# A nanobody against a DUF7344 domain-containing protein

The starting design was a nanobody (VHH) that sat against a largely helical face of its target, a DUF7344 domain-containing protein.

Target sequence: MYEGIQGSQQDGHRIDELYEVLAHRRRRFVLYELYERDSHVSVSELVDALFAWEHRAGDEQTTRESIRASLVRSHLPRMERAGIVNYDAEANTVSLAPGESQTKQIRDLAISHARR

Starting nanobody: QVQLVETGGGLVQPGGSLRLSCAASGFDFDEAAFGWARQVPGKGLEWVSYILFFGYTVYQDSVKGRFTISRDNAKSTVYLQMNSLKPEDTAVYYCATLGGPFFDEDGRPSWGQGTQVTVSS

Co-folded model of the target and the binder:
Amino acid sequence: MYEGIQGSQQDGHRIDELYEVLAHRRRRFVLYELYERDSHVSVSELVDALFAWEHRAGDEQTTRESIRASLVRSHLPRMERAGIVNYDAEANTVSLAPGESQTKQIRDLAISHARR
Amino acid sequence: QVQLVETGGGLVQPGGSLRLSCAASGFDFDEAAFGWARQVPGKGLEWVSYILFFGYTVYQDSVKGRFTISRDNAKSTVYLQMNSLKPEDTAVYYCATLGGPFFDEDGRPSWGQGTQVTVSS
């Protein structure tokens, strides 16, 4: 099923890249953090949040250095290419790109349930 | 046991509207992302729209302004409102889950069985 999924060349690339973004747990966590803070977030803040989350989840072997490397070299560029974040490499900040939906009420409800 | 059940397909004239529903069960709906894909006759599957757990939506260019994806977390249901339908929208439409931020799995989609939409004079 997945291998056969393509849109128009432009649409297919963005949609396929978004699916790939959602496939990795660190990228999902980054989206959650950006949504929670509803503002620009520094790369260092994301590193600290991922570190705490992964250590709480039992992944005690990871280091802040390895997390930072994965964010800067892989995850953030992929998320930016998919159009879901804005990554300012000079400022080392990240934010959610604007969505196409006006469903703020559903968003706020989902945030409340996820924090519990 | 993830289950996705699509309803709402049918035959409609050009310019008409349909609302597809996808009832989901067997997982934490509130933290999951969802998408609609379609199998157009003679072509492969293509993604139509996504909705993330916080309501962020993405649409294929050909459906922007005509289709609206939404979710009702209280009913564990995803919708696709399709307006101004055209013959090229004729397809089998599938609902799919995508991983949420706290899933341990690979994030591979789970798929429904599909519902036929036919737009014809």

In the binder's CDR2 loop, Y50, L52, F53, F54 and Y56 covered a surface running from target I15 and L22 to Y32, Y35 and I84. CDR3 reached target Y19, R28, Y32 and W53, while the framework touched the target's N-terminal region. Numbering is sequential along each chain and follows no antibody scheme.

All structures and outcomes were computed, and nothing was measured in a laboratory. Each step made substitutions in the best binder so far, called the baseline.

## CDR2 and its CDR3 neighbours

Step 1 changed Y to Q at position 50 and G to W at position 100, and the modelled interaction got weaker. Y50 had rested against target I15 and L18, and the backbone of G100 had hydrogen-bonded to target R28. The variant could not be placed reliably. Lost hydrophobic contact or crowding by tryptophan might have been responsible, but neither substitution was tested alone.

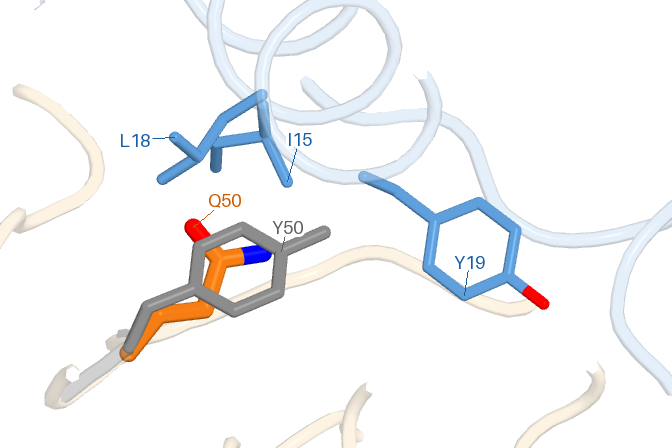
Y to Q at position 50, overlaid on the earlier pose near target I15, L18 and Y19, with the old side chain gray, the new one orange and target residues blue. Dashes in these pictures mark polar contacts in a single prediction; some don't hold up in repeat predictions, and the text doesn't count them.

Step 2, F to L at position 54 with Y to F at position 56, also weakened the modelled interaction. F54 had touched target Y35 and L96, while Y56 had hydrogen-bonded to target R14. The pair removed a ring and a hydroxyl, and the uncertain pose left open which mattered.

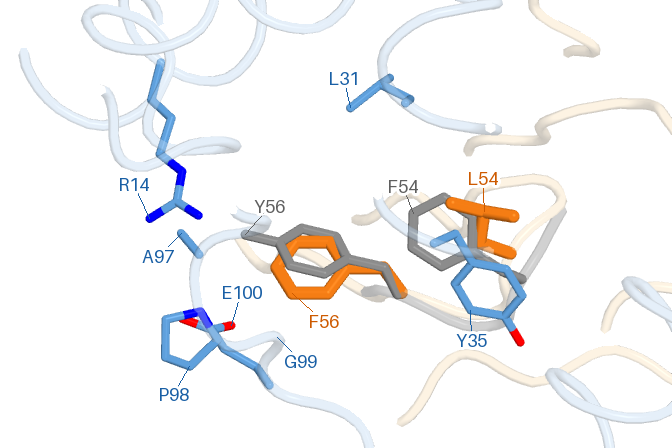
F to L at position 54 and Y to F at position 56, overlaid on the earlier pose near target R14, Y35 and P98.

In step 3, L to V at position 52 made the modelled interaction weaker. L52 had leaned on target L22. No dependable pose emerged, but valine may have been too short to fill that hydrophobic space.

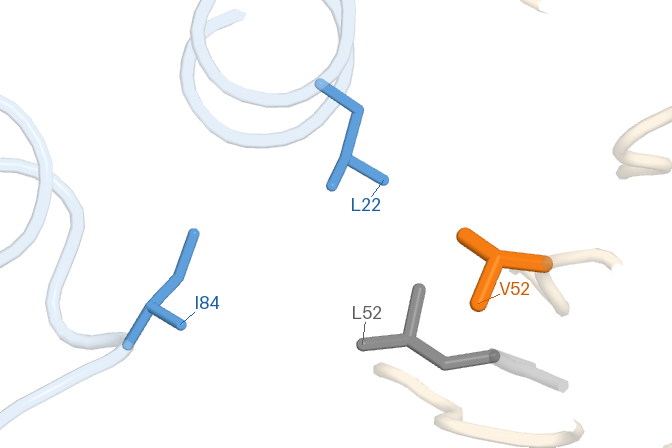
L to V at position 52, with target L22 and I84.

Step 4 tried F to L at position 53, and again the modelled interaction weakened. F53 had lain against target Y32. The variant's placement was uncertain, although leucine plausibly offered that tyrosine a poorer surface than a flat ring did.

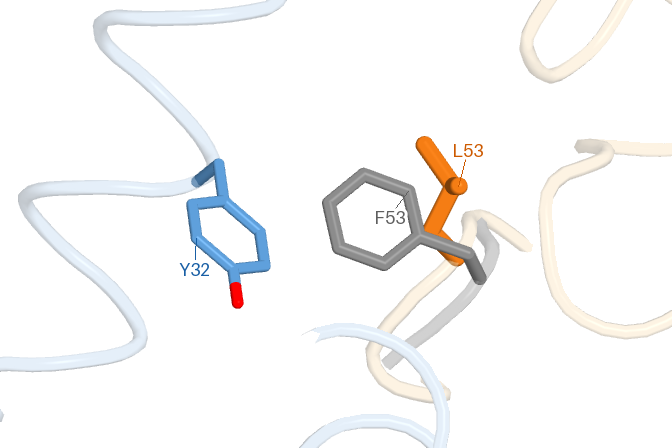
F to L at position 53, overlaid on the earlier pose beside target Y32.

Step 5 combined Y to K at position 56, G to L at position 100, P to F at position 101 and F to S at position 102, giving a weaker modelled interaction. The old residues had engaged target R14, I84, R28, Y32 and W53. With no trustworthy pose, no single substitution could be blamed. The starting design remained the baseline.

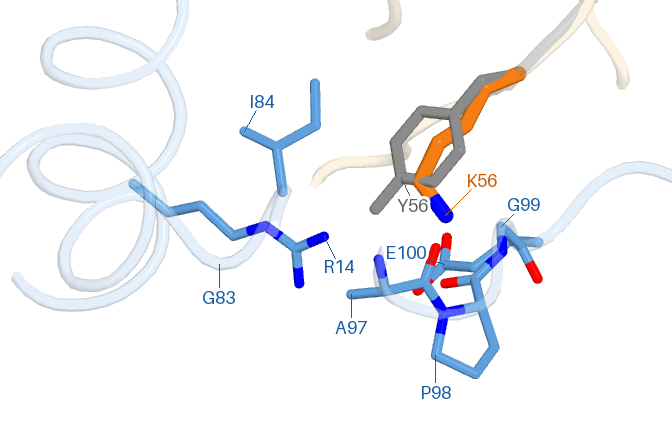
Y to K at position 56, overlaid on the earlier pose near target R14, I84 and G99.

## Around target A23, R25 and I84

Step 6 changed L to Y at position 98 and R to N at position 108. The modelled interaction got stronger, and both entered the baseline. L98 had touched target Y19 and L22. Tyrosine kept those contacts, hydrogen-bonded to target Y19 and reached A23 and R28. Position 108 had no lasting contact before or after, so the larger ring seemed the likelier cause, though it was not isolated. The pose also shifted, and binder G55 and T57 left target S101.

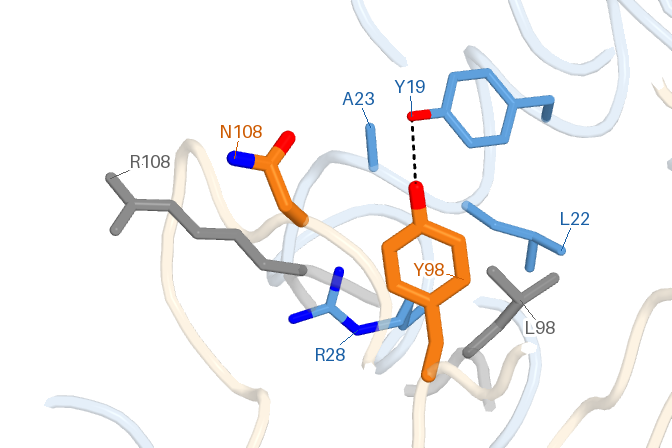
L to Y at position 98 and R to N at position 108, with the old binder overlaid on the new pose near target Y19, L22, A23 and R28.

In step 7, D to N at position 104 made the modelled interaction far weaker. D104 had only grazed target R25, and the variant had no reliable pose. Negative charge may have suited this arginine-rich patch, but so slight a contact did not explain so large a loss.

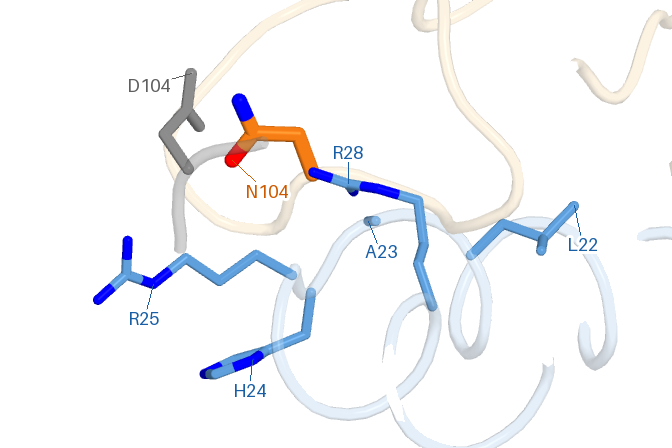
D to N at position 104, overlaid on the earlier pose near target H24, R25 and R28.

Step 8, D to F at position 104 with E to M at position 105, greatly weakened the modelled interaction too. The two acids had merely brushed target R25 and A23, respectively, and the new pose was unresolved. The result again fitted a role for charge without establishing it.

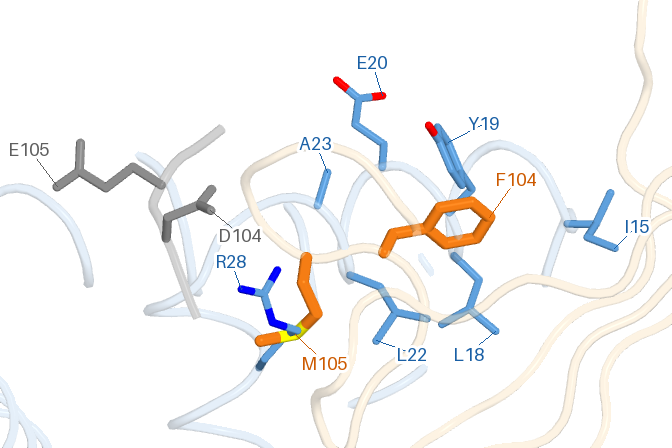
D to F at position 104 and E to M at position 105, overlaid on the earlier pose near target Y19, A23 and R28.

With Y to N at position 56 in step 9, the modelled interaction became much weaker. In this baseline, Y56 had hydrogen-bonded to target H13 and lain against H13, I84 and G99. Asparagine can form hydrogen bonds but probably lacked the ring's reach and surface, though no firm pose confirmed this.

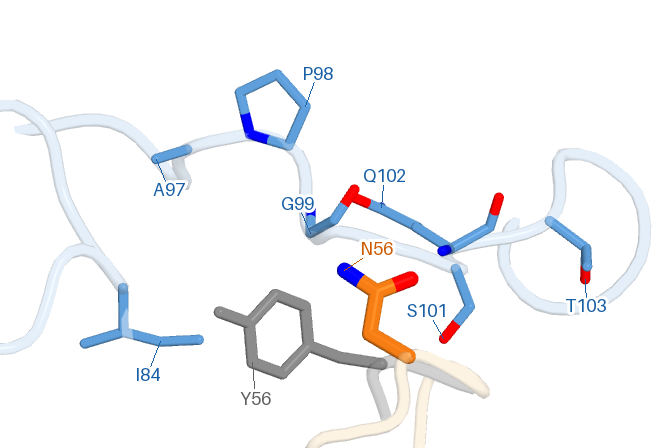
Y to N at position 56, overlaid on the earlier pose near target I84, P98 and G99.

## CDR1 and the surface around target Y32

Step 10 brought D to R at position 30, A to F at position 33, Y to F at position 50 and P to Y at position 101. The modelled interaction strengthened, and all four were kept. Where A33 had scarcely reached target L22, F33 met L22, R28, L31 and Y32. P101 had by then lost steady contact, whereas Y101 settled against target F29, Y32 and W53. F50 retained the tyrosine's partners, position 30 stayed out of contact, and Y56 lost target G99. The two added rings probably covered unused hydrophobic surface, although their contributions were not separated.

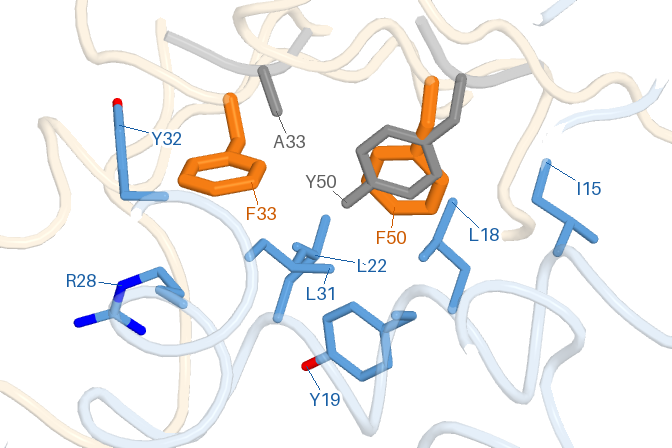
A to F at position 33 and Y to F at position 50, with target I15, L18, L22, L31 and Y32.

Step 11, A to G at position 32, gave a stronger modelled interaction and a new baseline. Both residues only skimmed target Y32, so the contacts offered no explanation. Glycine's backbone freedom may have helped the loop settle.

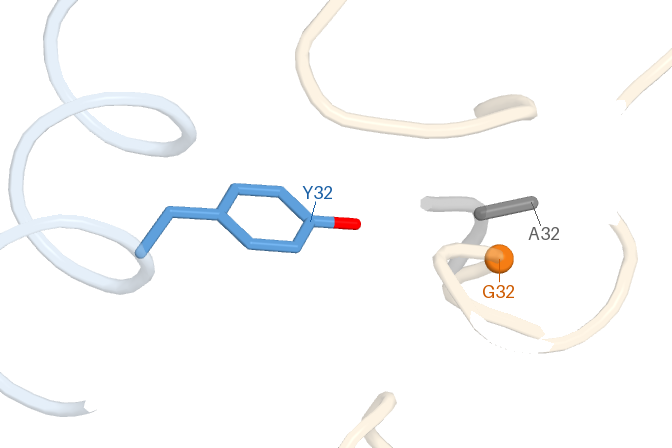
A to G at binder position 32, beside target Y32.

Step 12 paired R to L at position 30 with F to M at position 53, leaving the modelled interaction far weaker. Position 30 lost a faint contact with target I111. F53 had spanned target L31, Y32 and Y35, but methionine kept only Y32. Binder E31 also lost target Y32, and binder F33 lost target L31, although binder F102 gained target W53. Together with step 4, this suggested that the ring at position 53 supported the surrounding packing.

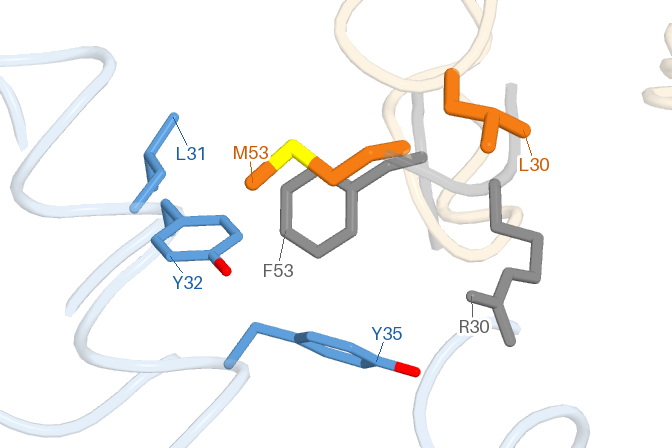
R to L at position 30 and F to M at position 53, with target L31, Y32 and Y35.

In step 13, F to G at position 50 and Y to M at position 101 left the modelled interaction about the same, so the baseline stood. Glycine gave up most of the packing against target I15, L18, Y19 and L22. Methionine preserved the contacts with target F29, Y32 and W53. The pose shifted and binder F34 gained a backbone hydrogen bond to target Y19, which may have compensated.

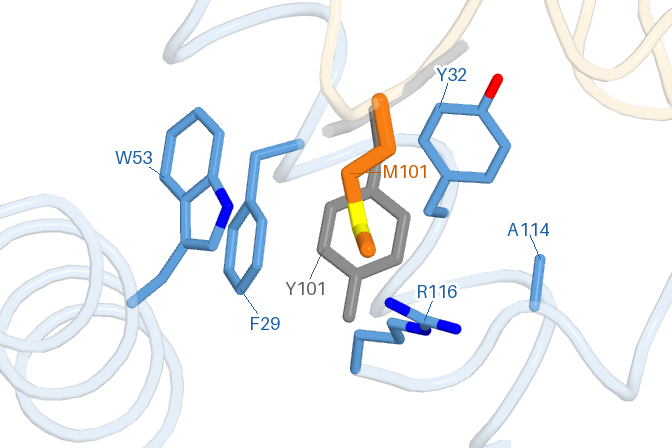
Y to M at position 101, with target F29, Y32 and W53.

## CDR3 along target H24 to R28, and CDR2 at target I84

Step 14 changed D to N at position 106, and the modelled interaction held roughly steady. Asparagine lost the salt bridge to target R25 but kept the hydrogen bond to its backbone and the contact with target H24. The charge therefore appeared dispensable here, though D106 stayed in the baseline.

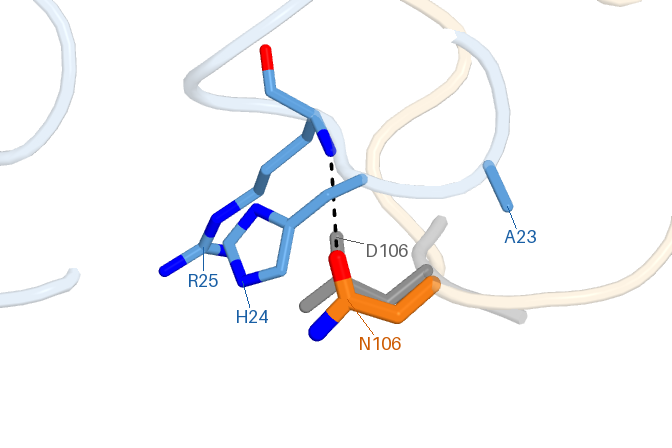
D to N at position 106, with target A23, H24 and R25.

Step 15 combined L to T at position 52, Y to K at position 56, Y to L at position 98 and D to N at position 106. A much weaker modelled interaction resulted, with no credible pose. L52 and Y56 had both touched target I84, and Y98 had covered target Y19, L22, A23 and R28. Since N106 alone was tolerated, lost packing at the other positions was the likelier cause.

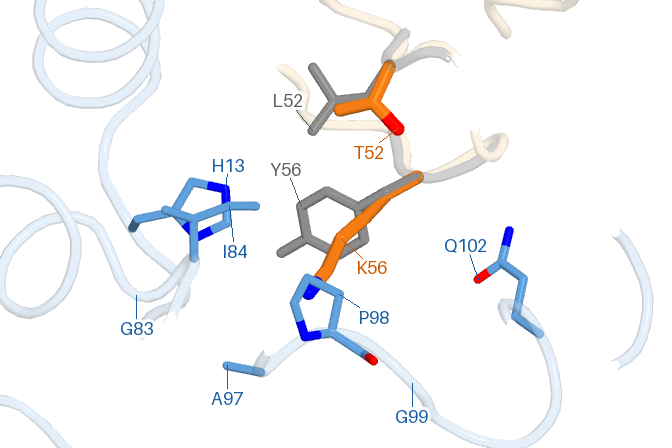
L to T at position 52 and Y to K at position 56, overlaid on the earlier pose near target H13, I84 and P98.

Step 16, D to E at position 28 with F to Y at position 103, made the modelled interaction stronger, and both were kept. Y103 retained the backbone hydrogen bond to target R28 and now also packed against that arginine. Binder position 28 had no stable contact in either form, so the added packing was a plausible but unisolated cause.

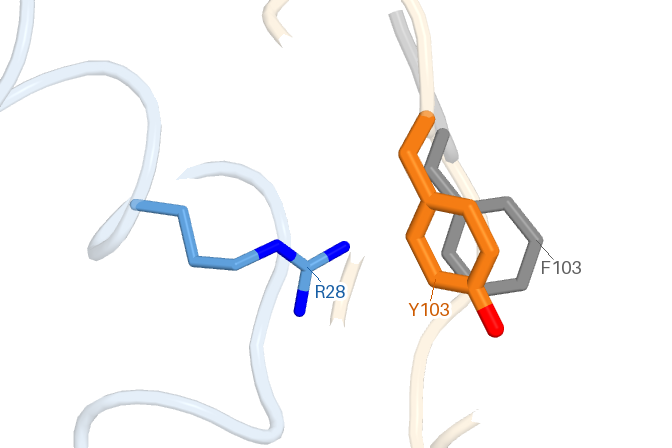
F to Y at position 103, beside target R28.

## The whole interface

The best design carried the substitutions from steps 6, 10, 11 and 16. Its modelled interaction was far stronger than the starting design's, and its interface was predicted with confidence.

Final nanobody: QVQLVETGGGLVQPGGSLRLSCAASGFEFREGFFGWARQVPGKGLEWVSFILFFGYTVYQDSVKGRFTISRDNAKSTVYLQMNSLKPEDTAVYYCATYGGYFYDEDGNPSWGQGTQVTVSS

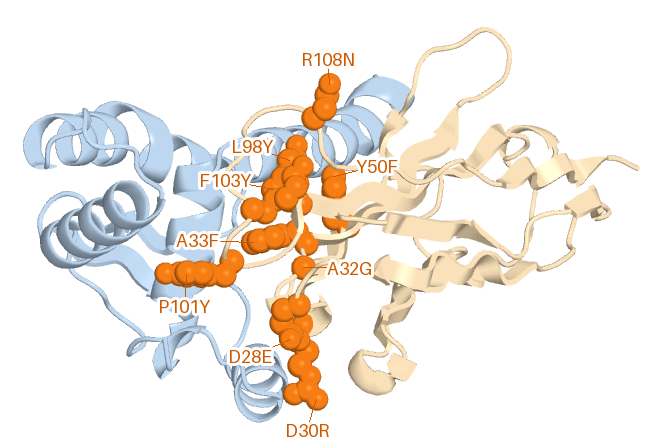
The final complex, with the target pale blue, the binder pale orange and side chains that differ from the start as orange spheres.

The predictions favored broad hydrophobic coverage of the target's helices. Binder F33 and Y98 set rings against target L22 and R28, F53 covered target L31, Y32 and Y35, and L52, F54 and Y56 gathered around target I84. A large side chain at binder position 101, tyrosine or possibly methionine, suited target F29 and W53. The predictions also favored glycine at position 32, aspartate at 104 and, in combination with E28, tyrosine at 103.

The substitutions to avoid were those that shortened binder L52, removed the ring at position 53 or 56, or neutralized D104. The charge at position 106 appeared optional, as did the ring at position 50 in one paired change.